# A nanobody against IS66 family transposase OrfD

The binder covered a patch of helices and loops on IS66 family transposase OrfD from Oleiphilus messinensis, where hydrophobic side chains lay among polar groups and exposed backbone.

Target sequence: MADKKAYQEWKTKAEQVRQISSDKKLARWQKAHLAGKALMGIDLNGLQSKHRRKFLNTISQINRILANYQLDSFDDYQKISEDELSEIIRLLKALTPP

Starting nanobody: QVQLVESGGGLVQAGGSLRLSCAASGFSSEGGNFAWYRQAPGKEREWVAAIYAGGGLTKYADSVKGRFTISRDNAKNTVYLQMNSLKPEDTAVYYCYVLYLLDYWGQGTQVTVSA

Co-folded model of the target and the binder:
Amino acid sequence: MADKKAYQEWKTKAEQVRQISSDKKLARWQKAHLAGKALMGIDLNGLQSKHRRKFLNTISQINRILANYQLDSFDDYQKISEDELSEIIRLLKALTPP
Amino acid sequence: QVQLVESGGGLVQAGGSLRLSCAASGFSSEGGNFAWYRQAPGKEREWVAAIYAGGGLTKYADSVKGRFTISRDNAKNTVYLQMNSLKPEDTAVYYCYVLYLLDYWGQGTQVTVSA
Repeated sequence: MADKKAYQEWKTKAEQVRQISSDKKLARWQKAHLAGKALMGIDLNGLQSKHRRKFLNTISQINRILANYQLDSFDDYQKISEDELSEIIRLLKALTPP
Repeated sequence: QVQLVESGGGLVQAGGSLRLSCAASGFSSEGGNFAWYRQAPGKEREWVAAIYAGGGLTKYADSVKGRFTISRDNAKNTVYLQMNSLKPEDTAVYYCYVLYLLDYWGQGTQVTVSA
């Protein structure tokens, strides 16, 4: 069923985010970049409204951080301060399915 | 999944106006940081204007301040660039850009301003 598939996909992607976040070979900007990319594939229309709202609220918090920078590409994540990159990663890691 | 489609470009005489539209799909545009870029023949792509998530803060390149206005209509999932007092040097392909965890680009729309 579509809703069940969306939650299973979220579970899979959340595990990928955890693996990316722990990868010692990645710089912090790369972690934020790749973790964000992993989560963008999830079909939010397959989620219940409260879970879709949690997802969008987390993305909004991340985008408010990003609004402090003029970013033209993913390579521009290198412009983001280390403290703010850590917060972006924390927000992405906290975005877990029920 | 995320797509941006620009429209509204065309040929206009100097002093005229155009409104560009950037229709977003695959996400809610209110959470995105949008920008317009332009690229004239033989030149590098340059930033023109931005509208940011949250409070809707806007910023403009000096070359367009007072003439261009960026805005967002969340009900239509669309960002606009109102271009007034157009000059021949505004001639370019205009690209919509969004940063929404990832960056995405539209295909571009041609604006030609004749003397």

Every structure and binding outcome here came from computation rather than experiment. Numbering runs sequentially along each chain, not by an antibody scheme.

Initially, the binder's CDR3 covered target Met40, Ile59, Ile62, Leu66 and Leu71, while CDR1 hydrogen-bonded to target Asn63. Each mutant was compared with the best design so far, called the reference.

## Mutant 1

Carrying Tyr97→Asp, Leu99→Pro and Leu101→Asn in CDR3, the binder was predicted to bind worse than the starting reference. It could not be placed reliably. The original residues had covered target Leu71, Leu66 and Ile59, among others, so lost hydrophobic packing was a plausible cause, though no replacement was isolated.

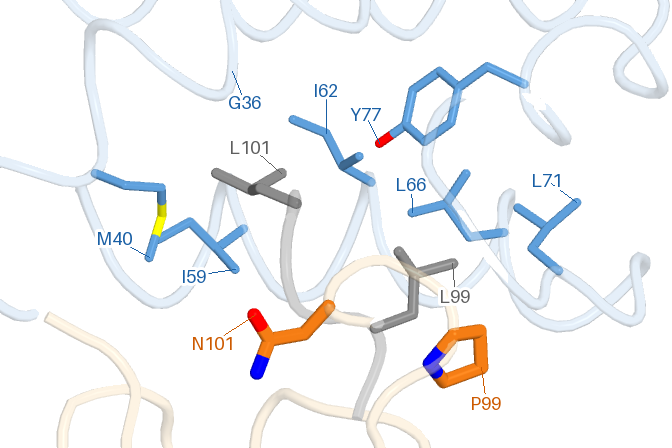
Leu101→Asn and Leu99→Pro overlaid on the reference pose, with old side chains gray, new ones orange and target residues, including Ile59 and Leu66, blue. Only one of the repeated predictions is pictured each time, with dashes for its possible hydrogen bonds; the text goes by what most predictions agree on, which may be fewer bonds.

## Mutant 2

The Asn33→Glu, Tyr97→Trp, Tyr104→Lys form was predicted to grip the target less tightly. Binder Asn33 and Tyr97 had hydrogen-bonded to the target backbone at Asn63 and Leu71 respectively, while Tyr104 grazed target Met40. The mutant's placement was uncertain, leaving the cause unresolved.

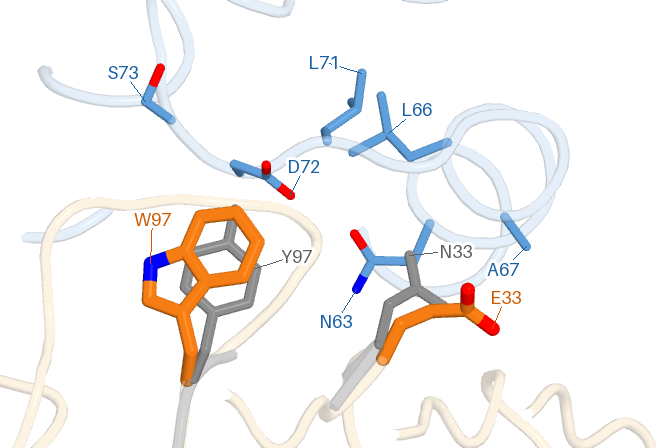
Asn33→Glu and Tyr97→Trp overlaid on the reference pose near target Asn63, Leu71 and Asp72.

## Mutant 3

Variant Leu101→Val was modelled as a compromised binder. The leucine had rested against target Met40, Ile59 and Ile62, its backbone bonding to target Tyr77. No dependable pose emerged with valine, which is also hydrophobic but may have been too short for this patch.

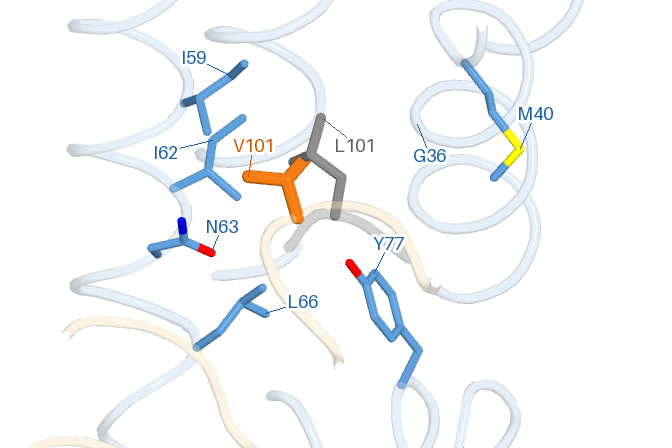
Leu101→Val beside target Met40, Ile59 and Ile62.

## Mutant 4

Carrying Asp103→Pro in CDR3, the binder was predicted to bind far better and became the reference. Aspartate had packed only against target Ser73, whereas proline lay along the target loop from Leu71 to Phe74. Its ring may have stiffened CDR3 while removing a negative charge near target Asp72.

The pose shifted, bringing binder Ser28, Leu101 and Leu102 against target Leu44, Leu92 and Tyr77 respectively. Losses included binder Asn33's hydrogen bond and Tyr52's contact with target Ala67.

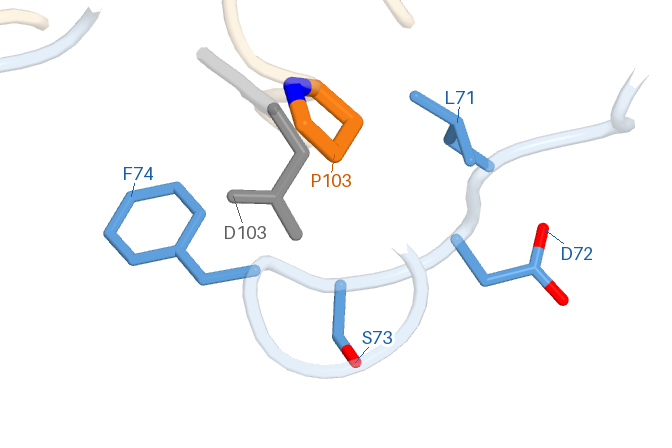
Asp103→Pro beside target Leu71, Asp72, Ser73 and Phe74.

## Mutant 5

The Leu102→Gly form was computed to grip more tightly and was carried forward. Leucine had contacted target His33, Lys37, Phe74 and Tyr77, while glycine only skimmed the surface. Elsewhere, binder Gly26 and Ser28 gained hydrogen bonds to the target backbone at Gly41 and Ile42, and Leu99 reached target Ala67. Removing CDR3 bulk perhaps let CDR1 settle closer.

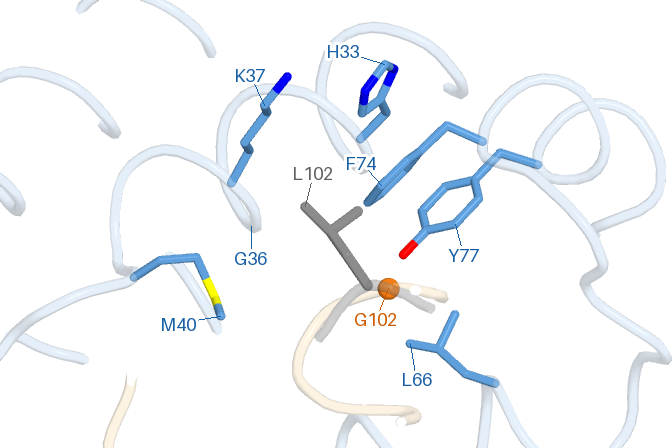
Leu102→Gly near target His33, Lys37, Phe74 and Tyr77.

## Mutant 6

Variant Gly31→Tyr in CDR1 was modelled as equivalent to the reference and was not retained. Tyrosine kept the backbone bond to target Asn63 and added packing against target Leu56. The bonds just gained by binder Gly26 and Ser28 disappeared, possibly cancelling that benefit.

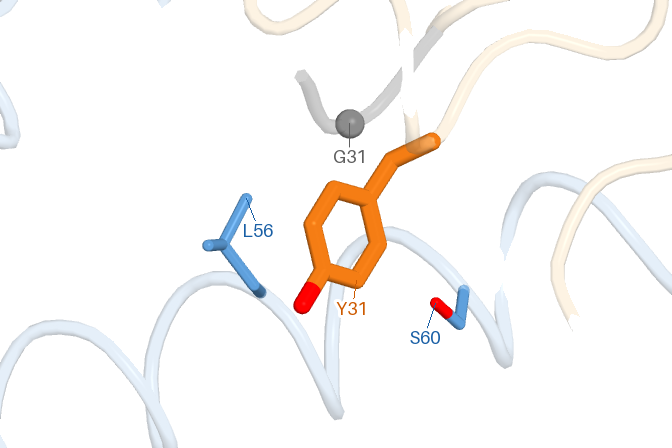
Gly31→Tyr near target Leu56 and Ser60.

## Mutant 7

Carrying Gly54→Asp in CDR2, the binder was predicted to bind like the reference, which stayed unchanged. Neither residue made a lasting contact with the target, so the new charge apparently had no partner.

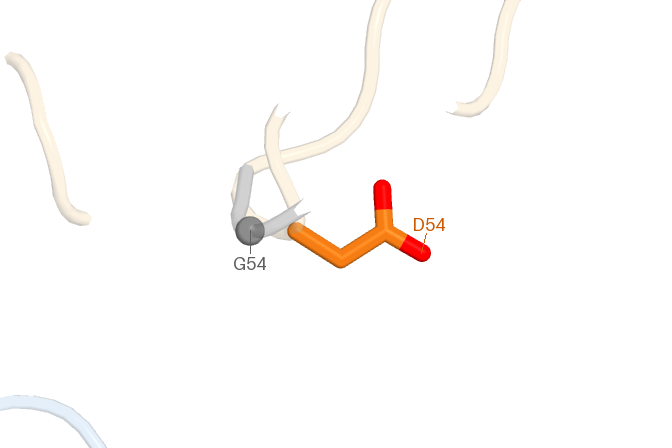
Gly54→Asp, with no target residue near enough to draw.

## Mutant 8

The Ser28→Pro, Gly31→Tyr, Gly54→Asp form was predicted to grip more tightly, and all three replacements entered the reference. In CDR1, proline gave up serine's hydrogen bonds to the target backbone but packed against target Leu56 as well as Leu44. Binder Tyr31 also met Leu56, and Asp54 now formed a salt bridge with target Arg64.

Two of these replacements had been neutral singly, but proline was never tried alone, so the gain could have come from it or from the combination.

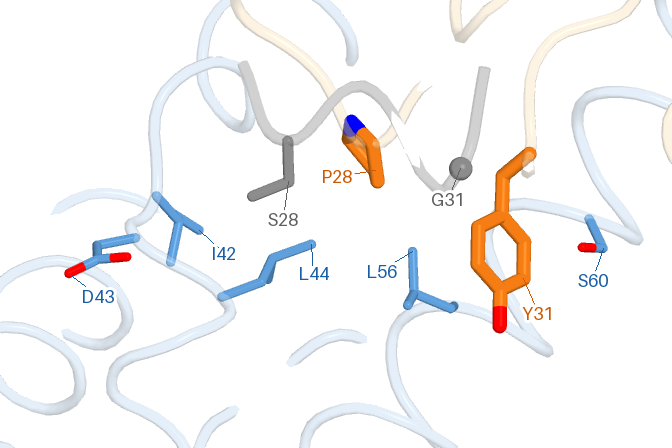
Ser28→Pro and Gly31→Tyr near target Ile42, Leu44 and Leu56.

## Mutant 9

Variant Tyr97→Ile was modelled as a severely compromised binder. Tyrosine had hydrogen-bonded to the backbone of target Leu71. Isoleucine lacks both its reach and its hydroxyl, which may explain why no convincing pose was found.

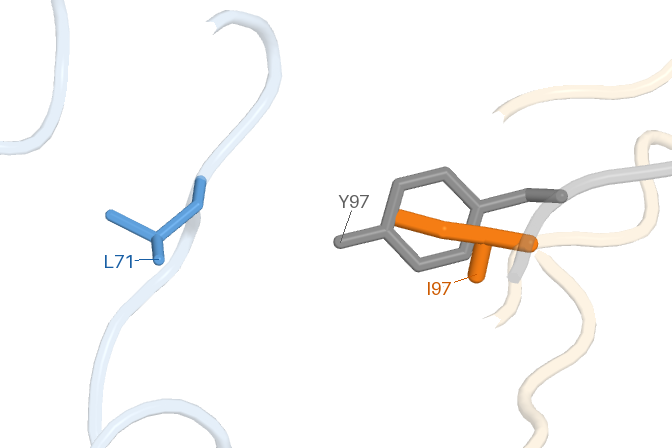
Tyr97→Ile beside target Leu71.

## Mutant 10

Carrying Tyr31→Lys, Tyr97→Thr and Leu99→Ile, the binder was expected to bind far worse. The original residues had engaged target Leu56, Asn63, Leu66, Ala67 and Leu71, and the mutant could not be positioned reliably. Losing binder Tyr97 might have sufficed, but the effects were not separable.

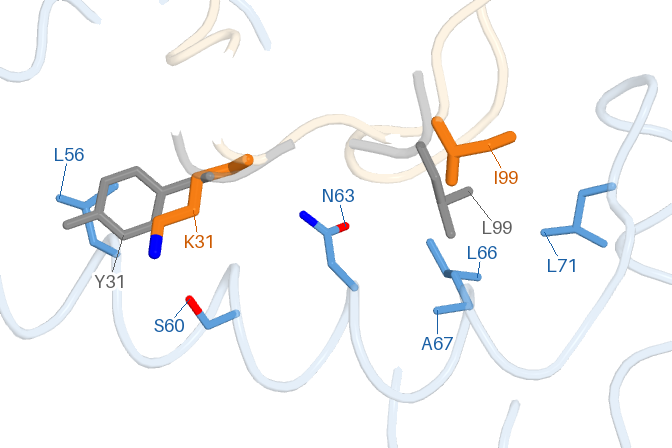
Leu99→Ile and Tyr31→Lys near target Leu56, Leu66 and Ala67.

## Mutant 11

The Tyr31→Pro form was computed to grip less tightly. Proline preserved the packing against target Leu56 and the backbone bond to Asn63, and also reached target Ile59 and Ser60. Further contacts appeared elsewhere, so the contacts did not explain the decline.

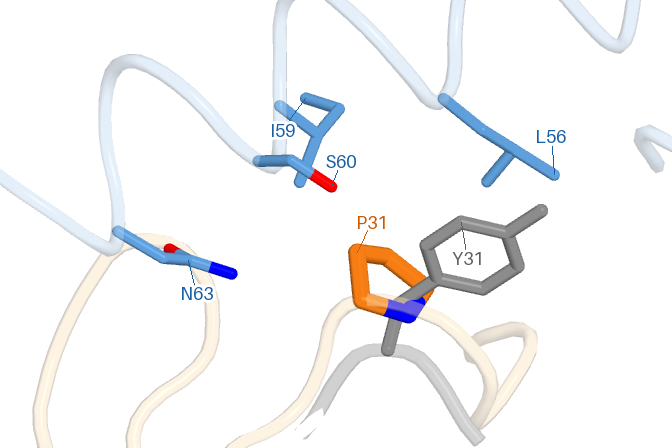
Tyr31→Pro beside target Leu56, Ile59, Ser60 and Asn63.

## Mutant 12

Variant Tyr31→Ala behaved as a weaker binder in the predictions. Alanine only brushed target Leu56 and Asn63, and a new hydrogen bond from binder Asp54 to target Ser60 did not compensate. Tyrosine seemed to matter in this background, although glycine had served equally well earlier.

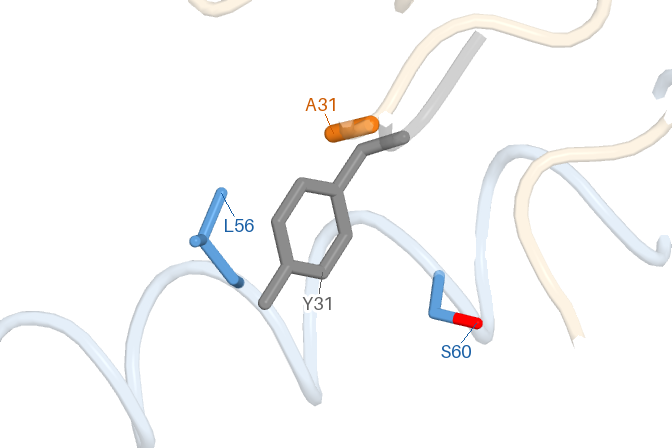
Tyr31→Ala near target Leu56 and Ser60.

## Mutant 13

Carrying Tyr100→Thr in CDR3, the binder was predicted to bind far worse. The aromatic ring had lain against target Met40 and Ile59, which the small, polar threonine scarcely reached. That loss probably outweighed a new backbone bond from binder Leu99 to target Asn63.

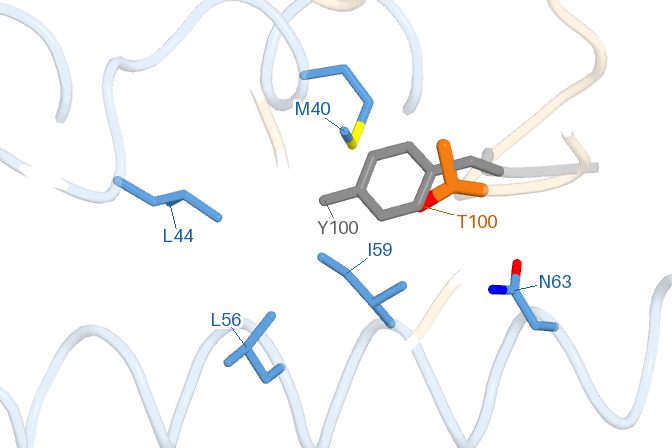
Tyr100→Thr near target Met40, Ile59 and Asn63.

## Mutant 14

The Tyr100→Ile form was computed to grip far less tightly. Isoleucine still packed against target Met40 and Ile59, so hydrophobic contact alone appeared insufficient. Together with the threonine result, this suggested a need for tyrosine's size or flat shape.

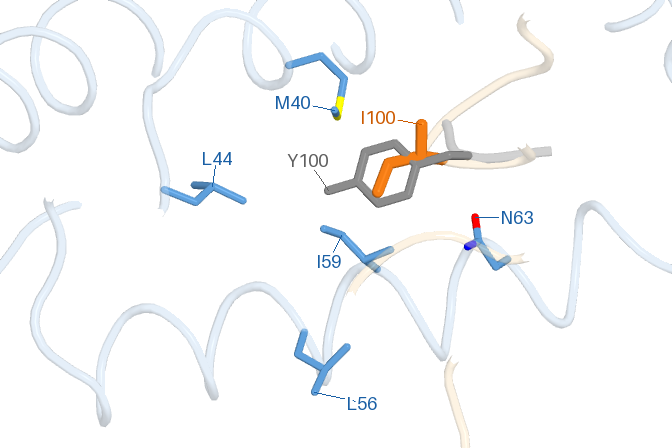
Tyr100→Ile near target Met40, Leu44 and Ile59.

## Mutant 15

The variant with Phe27→Tyr, Tyr97→Phe and Leu99→Lys was modelled as a much weaker binder. Its position on the target was unresolved. Binder Phe27 had only grazed target Met40. The other replacements removed the hydroxyl that bonded to target Leu71 and put a charge where leucine had met target Leu66 and Ala67. Either could have hurt, but none of the three was isolated.

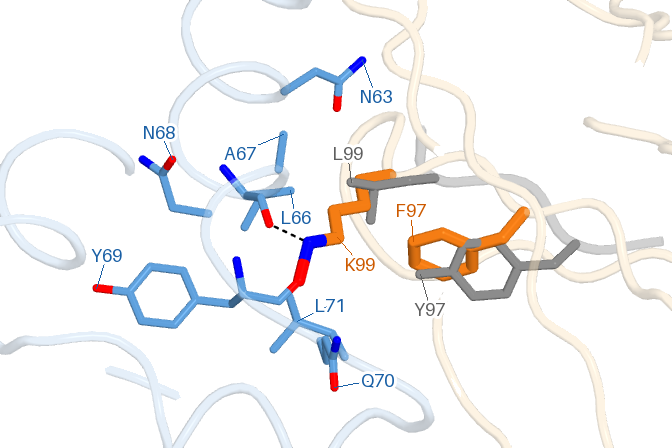
Leu99→Lys and Tyr97→Phe near target Leu66, Ala67 and Leu71.

## Mutant 16

Carrying Tyr31→Leu, Asn33→Leu and Tyr104→Phe, the binder was predicted to bind worse. Its Leu31 packed against target Leu56 and Ile59 but lacked the backbone bond to Asn63. Binder position 33 stayed marginal, Phe104 added contact with target Met40, and the bond to target Tyr77 moved from binder Gly102 to Leu101. The extra packing may not have repaid the altered hydrogen bonding.

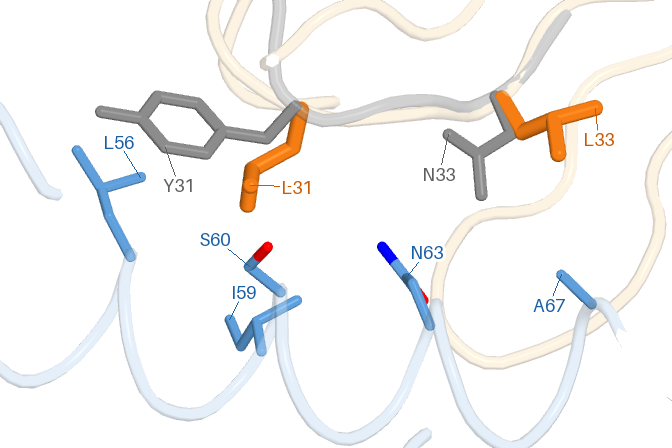
Tyr31→Leu and Asn33→Leu near target Leu56, Asn63 and Ala67.

## The resulting design

Mutant 8 was the best overall, with far better predicted binding than the start and a confidently modelled interface. It carried Ser28→Pro, Gly31→Tyr, Gly54→Asp, Leu102→Gly and Asp103→Pro.

Final sequence: QVQLVESGGGLVQAGGSLRLSCAASGFPSEYGNFAWYRQAPGKEREWVAAIYADGGLTKYADSVKGRFTISRDNAKNTVYLQMNSLKPEDTAVYYCYVLYLGPYWGQGTQVTVSA

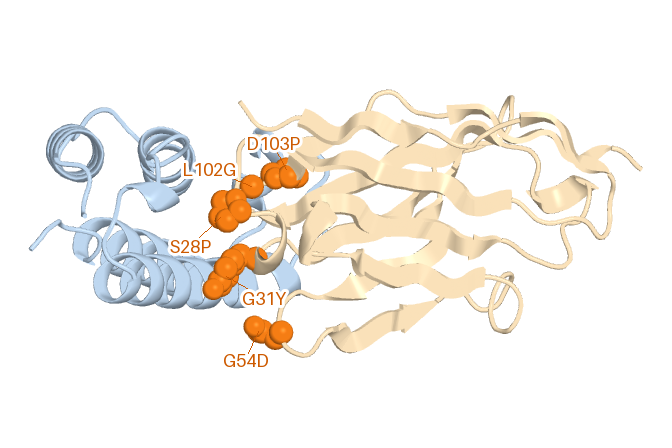
The final complex, with the target pale blue, the binder pale orange and side chains differing from the start as orange spheres.

## What this target wants from a binder

The predictions favored an interface carried by the binder's CDR3: Tyr97 bonding to the backbone of target Leu71, aromatic Tyr100 over target Met40 and Ile59, and Leu101 reaching those residues and Ile62. Binder Leu99 covered target Leu66 and Ala67 but was never varied alone. Glycine was preferred to leucine at binder position 102, and proline at 103, against the target's Leu71–Phe74 loop, gave the largest gain.

Around that core, the predictions favored binder Pro28, Tyr31 and Asp54 as a set, placing two rings against target Leu56 and a carboxylate beside target Arg64. They argued against trading the binder's Tyr97 or Tyr100 for smaller branched residues, shortening Leu101, or replacing Tyr31 once that set was present, even with a residue that made more contacts.